Side-chain swaps in a minibinder against an NYN domain-containing protein

The target is an NYN domain-containing protein from Mesangiospermae.

Target sequence: MGECAPAAAAPTTAKTSVWWDIDKCAVPRGRCDPHRIAHNLIAALAAAGYAGPVSIAAYGDAARVPPPVLAALSATGICLNHVPTGSKDTSEKRMLVDMLFWAFDNPPPGNYLLISGDQDLSDLLHRLRMKRYDILLVRPPNASSQALAAAAKKI

Starting binder: MINFNADSLDDNERTVSLIEYLMDYFFDFGDDEFAEEYKKKFKKILKKAINSKTYSKKDKKKFKRLLKELD

The two are predicted to dock like this:
């Protein structure tokens, strides 16, 4: 990512952690180059005013993700945290606990971007908002850079 | 720059709350590799908090109880 973008529009420099439930929000087949996902997410966050460092963690069943997609994500700094289908501890549960551990290492100000489909996240999200973290939500099919910009305005 | 009350007090209160949140969600984990990894991380957090000079006696009692529950 070219971080030499115009400084005149430089907004918050707080870290943004991206939490992606890939089981619920899969890479669209043939509609998205998986090598560009990390770059596009970072660019969309910057366009929405979140110009600080970005970390991206994905969660889901690796067996359900095409191997070229896995390779592309890994090559661009997105490692899939494998959560087998049928596990008692779902991708959502693991992701939420990891989001809490992130908070210990990253005091506010800080931002969470949650990319997930169908989940009950209201309790944790409310708790994190009460601790002065910014929360952004993106749901399928709007996991594009345009959807990220729209979600930032809602919150 | 002096940020004693906002950072210091808020950070301690935030940390206590985060520990409570972890306990709330941690009980849902099964008996698998994820649970053991998270248990190790949680024990480190609790031990650090117990040994810190910035937490109240009441909070440290709670952290010690929680540490025992993870064993």

All structures and all effects of sequence changes described here come from computational prediction, not from measurement.

1. True or false: R14V + D28L is predicted to outperform the starting binder, our first reference. False, it is predicted to do far worse. Binder R14, on helix 1, hydrogen-bonds to the target's A103 backbone and Y133 and lies against P107, P108 and K131. Valine reaches only target M130 and K131, and the pose shifts. Binder D28 only grazes the target, and L28 makes no lasting contact. Losing arginine's reach is the likelier cause, though the swaps are not tested separately.

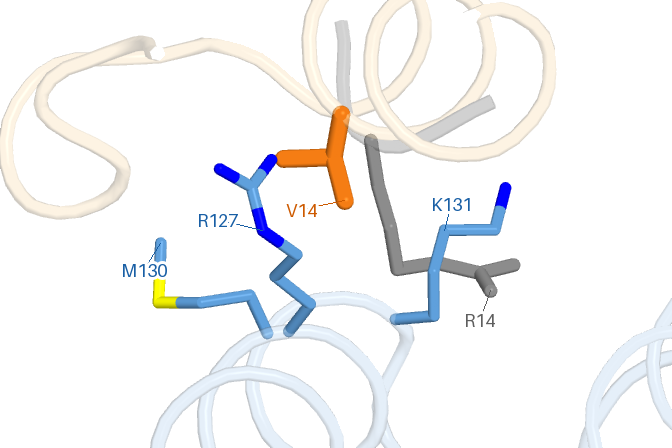
R14V near target R127, M130 and K131, with the old binder overlaid on the new pose, the old side chain gray, the new one orange and target residues blue. Here and below, any dashes link polar atoms that lie close in one sampled model; the discussion ignores those that don't recur across predictions.

2. Is D28P + Y38F expected to harm or help the complex? Harm it, severely. The variant cannot be placed on the target with confidence, so it has no contacts to interpret. In the reference, Y38 on binder helix 2 hydrogen-bonds to target D98 and the R94 backbone. Phenylalanine lacks the hydroxyl for those bonds, while proline may distort helix 1. Either could be responsible.

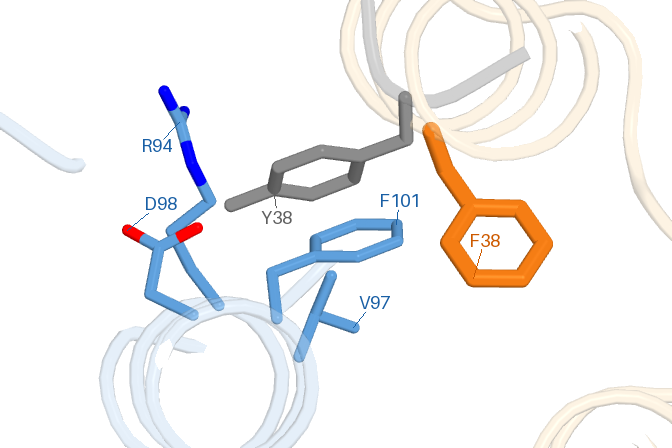
Y38F with target R94, V97, D98 and F101.

3. Is I2H + D32S predicted to bind worse than the reference? No, better. The binder's loop residue D32 sits close to target D89, pairing two negative charges, whereas serine hydrogen-bonds to it. Binder E37 also gains a salt bridge to target R94, while binder T15 loses its packing on target F104. Position 2 has no stable contact either way, so relief of repulsion is the more plausible explanation. Both swaps enter the new reference.

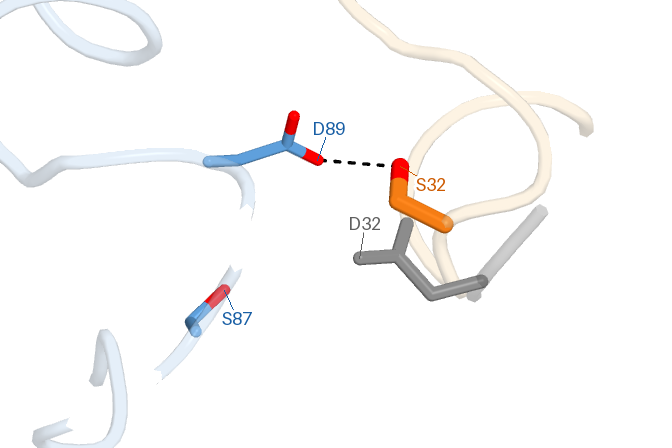
D32S beside target S87 and D89.

4. True or false: N3P + E33Y would beat the reference in modelled binding. False, it would do worse. Neither residue at binder loop position 3 engages the target. On helix 2, E33 has no steady partner, while Y33 forms a backbone hydrogen bond with target D89. These contacts do not explain the decline.

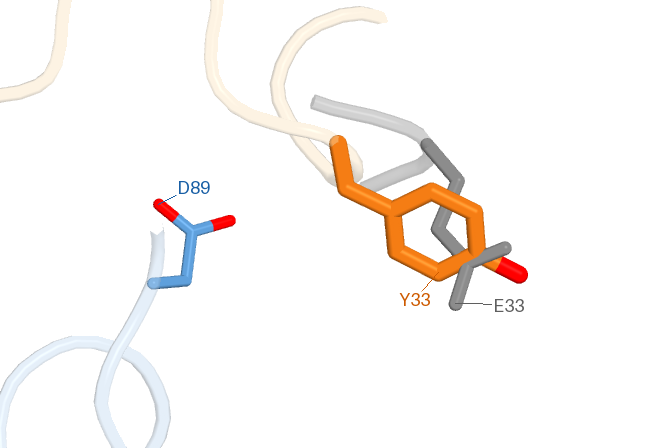
E33Y beside target D89.

5. Is I19V + Y38D harmful or helpful to the predicted complex? Very harmful. On binder helix 1, V19 still touches target F104, as isoleucine does. Binder D38 makes a salt bridge with target R94 and keeps contact with F101, but gives up tyrosine's packing on V97 and hydrogen bond to D98. It also puts a negative charge beside target D98, which probably outweighs the new bridge.

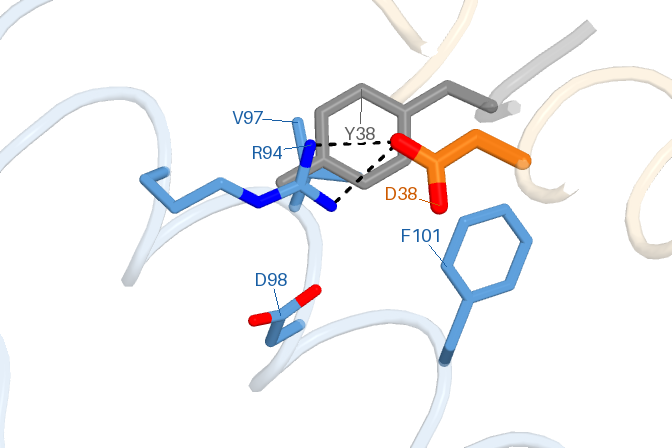
Y38D among target R94, V97, D98 and F101.

6. Is R14S + Y21W computed to be a poorer binder than the reference? Yes, much poorer. Of arginine's target partners, serine retains only K131. Further along binder helix 1, tryptophan keeps tyrosine's contacts with target L100 and R127 and trades K131 for L124. The pose moves, and binder D24 loses its salt bridge to target R127. Shortening residue 14 is again a suspect, but the bulkier ring may contribute.

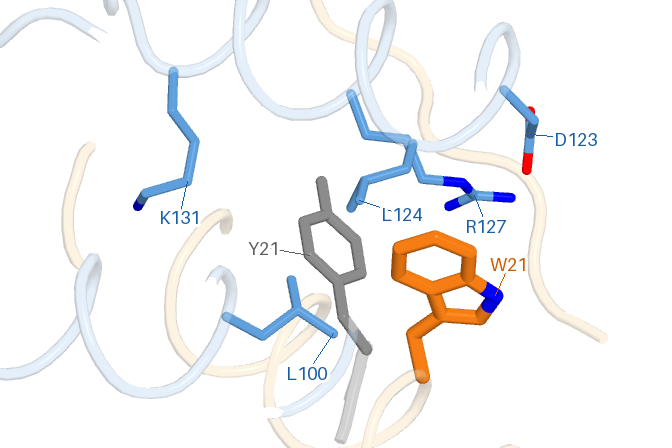
Y21W with target L100, D123, L124, R127 and K131.

7. True or false: L18Y + I45Q is expected to bind better than the reference. False, it is expected to bind worse. On binder helix 1, Y18 keeps leucine's contacts with target L100, A103 and F104, adding L128, K131 and a hydrogen bond to the L100 backbone. However, the binder shifts, and its R14 leaves target A103, P107 and P108. On helix 2, Q45 puts a polar amide against target F101 and F104, where isoleucine offers hydrocarbon. The extra contacts may come at the expense of better ones.

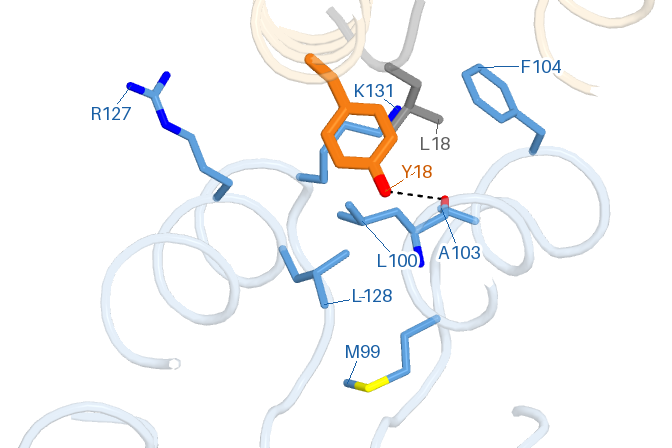
L18Y with nearby target residues including L100, A103, F104, L128 and K131.

8. Does S17M + Y38K harm or help the modelled complex? It helps. Binder K38 replaces tyrosine's hydrogen bonds with a salt bridge to target D98 and still lies against F101. On helix 1, M17 exchanges serine's hydrogen bond to target K131 for packing on R127. The pose adjusts: binder D10 and E13 gain salt bridges to target R132 and K131, while binder D24 loses its own. Better charge pairing plausibly contributes, though neither swap can take sole credit. Both carry forward into the reference.

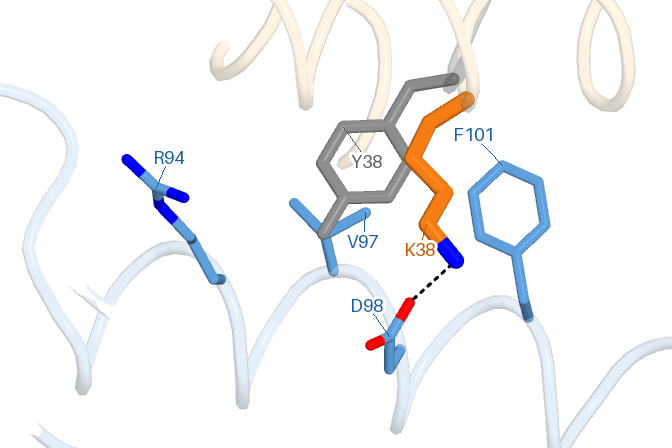
Y38K with target R94, V97, D98 and F101.

9. Is A6L + A35D worse than the reference in predicted binding? Yes, far worse. Neither binder position, 6 in a loop or 35 on helix 2, holds a target contact before or after. Elsewhere, binder Y25 moves from target D89 to L96 and L100, and binder L18 loses target L100. The cause is unclear from the contacts; an effect on the binder's own fold is possible.

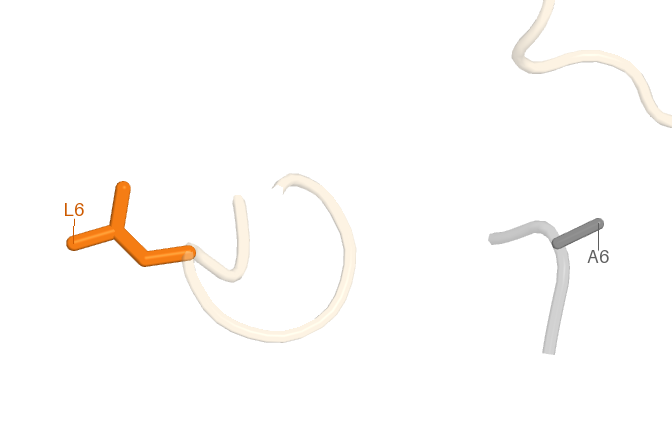
A6L, with the old binder overlaid on the new pose and no target residue near enough to draw.

10. True or false: F4W + R14K is predicted to improve on the reference. False, it falls far short. Binder loop position 4 stays without a steady partner. K14 keeps the positive charge but loses target A103, P107, P108 and Y133, instead bonding to the M130 backbone near the like-charged R132. The pose shifts, breaking the salt bridges of binder D10 and E13. This suggests that position 14 needs arginine's flat, multiply hydrogen-bonding tip, beyond charge alone.

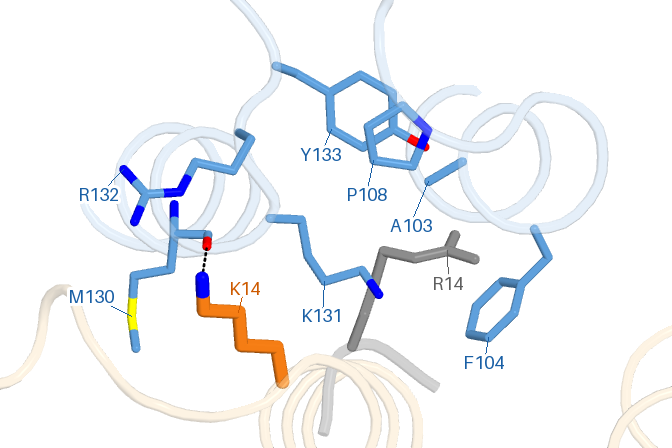
R14K with target residues including A103, M130, R132 and Y133.

11. Is I19L + L22V computed to be harmful or helpful? Strongly harmful. On binder helix 1, L19 preserves the contact with target F104. Binder L22 spans target L100, F101 and F104, but the shorter valine misses F101. The binder repositions, losing its D10 and E13 salt bridges and the bond from its R14 to target A103. Poorer filling of the hydrophobic patch is a reasonable inference.

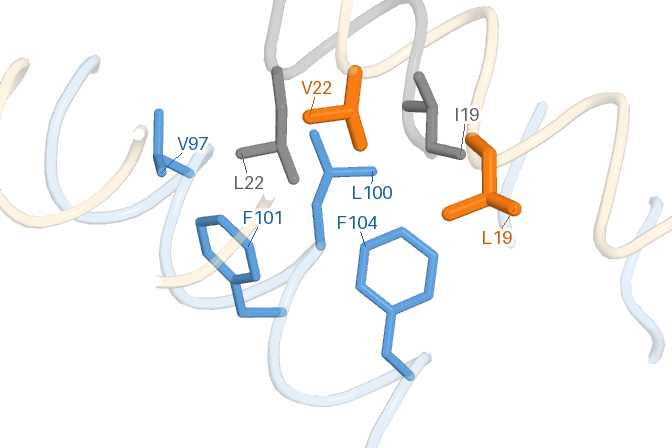
L22V and I19L against target V97, L100, F101 and F104.

12. Is D10F + R14D expected to bind less well than the reference? Yes, by a wide margin. On binder helix 1, F10 forfeits the salt bridge to target R132 and, in a shifted pose, covers much of arginine's former site: target A103, P107, P108 and Y133, along with F104. Binder D14 touches only target K131. Covering that surface with a ring apparently cannot replace the lost hydrogen bonds and charge pairs.

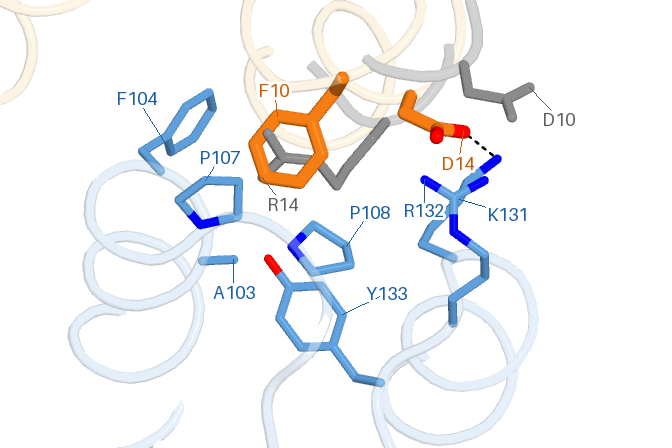
R14D and D10F with target residues including A103, P108, K131, R132 and Y133.

13. True or false: L22N + A35G would surpass the reference in computed binding. False, it would be far weaker. Binder N22 still meets target L100 and F101 but loses F104, and its amide is probably costly to bury there. Binder G35, like alanine, makes no stable contact, although glycine can loosen a helix. Both swaps may hurt.

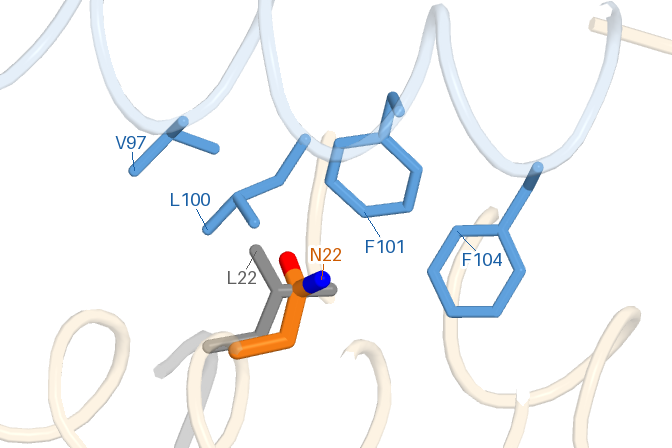
L22N against target V97, L100, F101 and F104.

14. Would N3I + F34W hurt or help the predicted complex? Hurt it greatly. F34, on binder helix 2, rests against target R94, V97 and D98. Tryptophan keeps the first two, hydrogen-bonds to D98 and reaches D89. The previously unengaged binder position 3 now touches target Y50, N111 and L136. The pose changes and binder D10 and E13 lose their salt bridges, so the new contacts may favor a poorer overall fit.

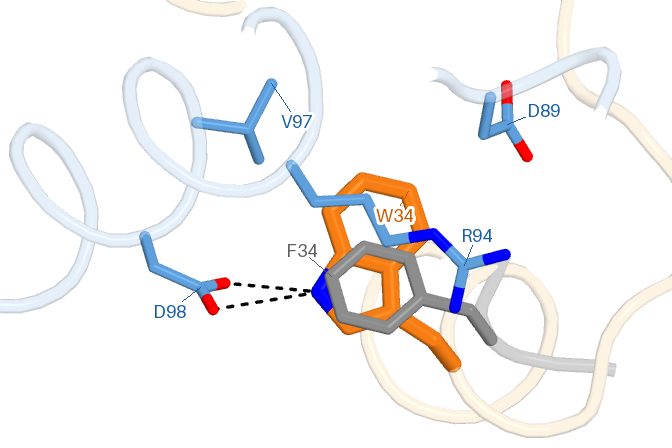
F34W with target D89, R94, V97 and D98.

15. Is F29Y + F42L predicted to bind worse than the reference? No, they are comparable. Y29, on binder helix 1, meets target K88, D89 and K93 just as phenylalanine does, and L42 on helix 2 maintains contact with target F101. Binder K41 loses its salt bridge to target D105. Preserved packing probably explains the tie, and the reference stays unchanged.

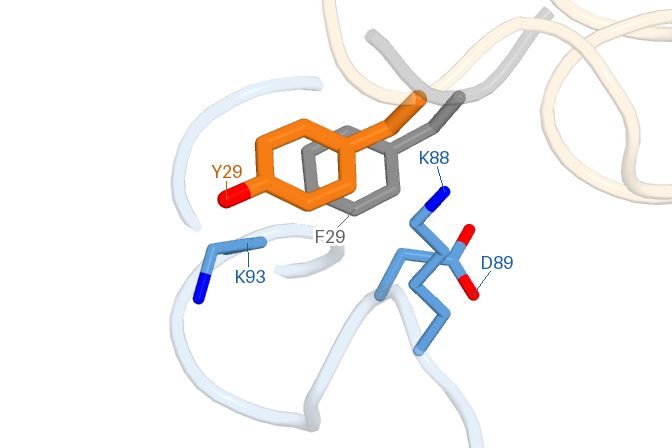
F29Y beside target K88, D89 and K93.

16. True or false: T15I + K38Y is expected to outdo the reference. False, it does much worse. On binder helix 1, I15 packs against target F104, which threonine only brushes. Binder Y38 regains hydrogen bonds to target R94 and D98 but sacrifices the salt bridge to D98. This agrees with round 8 in suggesting a preference for lysine, though neither round isolates it.

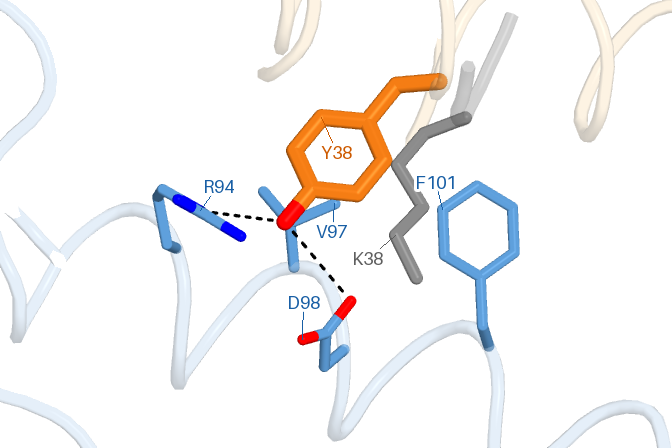
K38Y with target R94, V97, D98 and F101.

17. Is F4Y + L22I harmful or helpful to modelled binding? Harmful. Binder position 4 again has no lasting contact. Binder I22 keeps target L100 and F101 but loses F104, and binder L18 slips off target L100. Because isoleucine matches leucine in size and is similarly hydrophobic, the result suggests that shape also matters here.

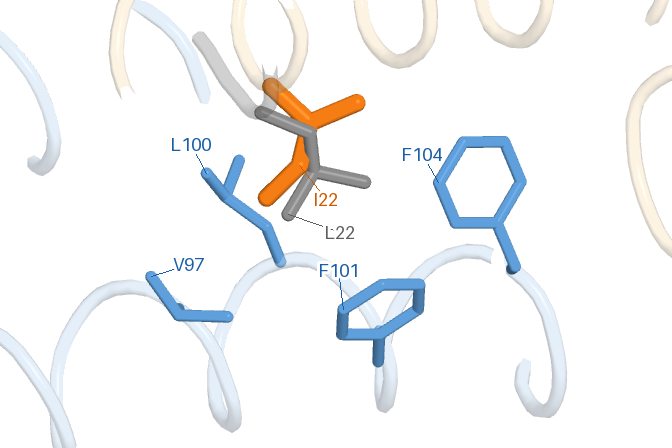
L22I against target V97, L100, F101 and F104.

18. Is F34P + F42E predicted to be a weaker binder than the reference? Yes, far weaker. No reliable placement on the target emerges. In the reference, binder F34 lies against target R94, V97 and D98, and binder F42 against target F101. Proline may disrupt helix 2, and glutamate brings charge to a hydrophobic contact, but both explanations are conjecture.

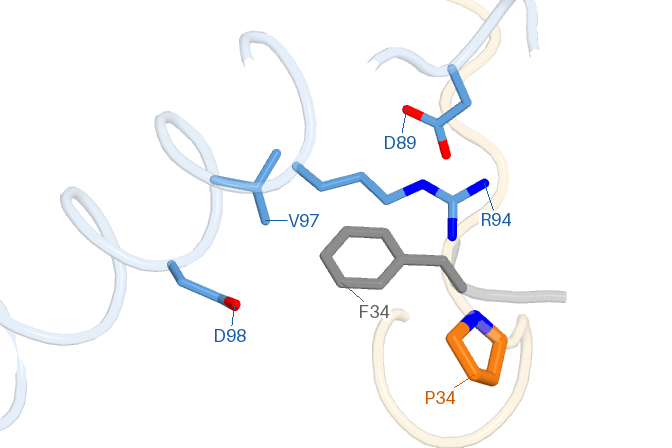
F34P overlaid on the earlier design's pose, with target D89, R94, V97 and D98.

The best design is the reference from round 8, carrying I2H + S17M + D32S + Y38K. It is predicted to bind far better than the start, with a confidently modelled interface.

Final binder: MHNFNADSLDDNERTVMLIEYLMDYFFDFGDSEFAEEKKKKFKKILKKAINSKTYSKKDKKKFKRLLKELD

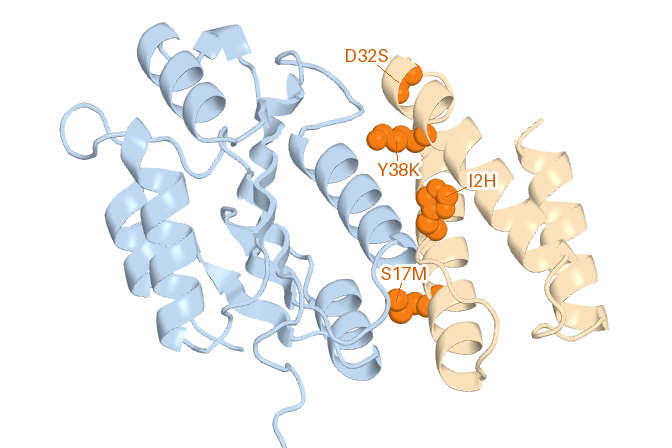
The final complex, with the target pale blue, the binder pale orange and side chains that differ from the start as orange spheres.

The predictions favor a hydrophobic center over target L100, F101 and F104, supplied by binder L18, I19, Y21, L22, F42 and I45. Designs with leucine at binder position 22 outperform those with valine, isoleucine or asparagine, while position 42 appears to accept leucine. At one edge, they favor binder R14, which bonds to target A103 and Y133; every variant replacing it fares far worse. Nearby, acidic binder D10 and E13 pair with target R132 and K131, and binder M17 lies against target R127.

Toward the other edge, the predictions favor a small, neutral hydrogen-bonding residue at binder position 32 beside target D89, and lysine at 38 opposite target D98. Phenylalanine at binder position 34 and either phenylalanine or tyrosine at 29 complete the packing. The predictions argue against acids facing target D89 or D98, polar residues in the hydrophobic center, prolines within helices, and larger rings that gain contacts while displacing the binder. Since the swaps all come in pairs, each single-position preference remains an inference.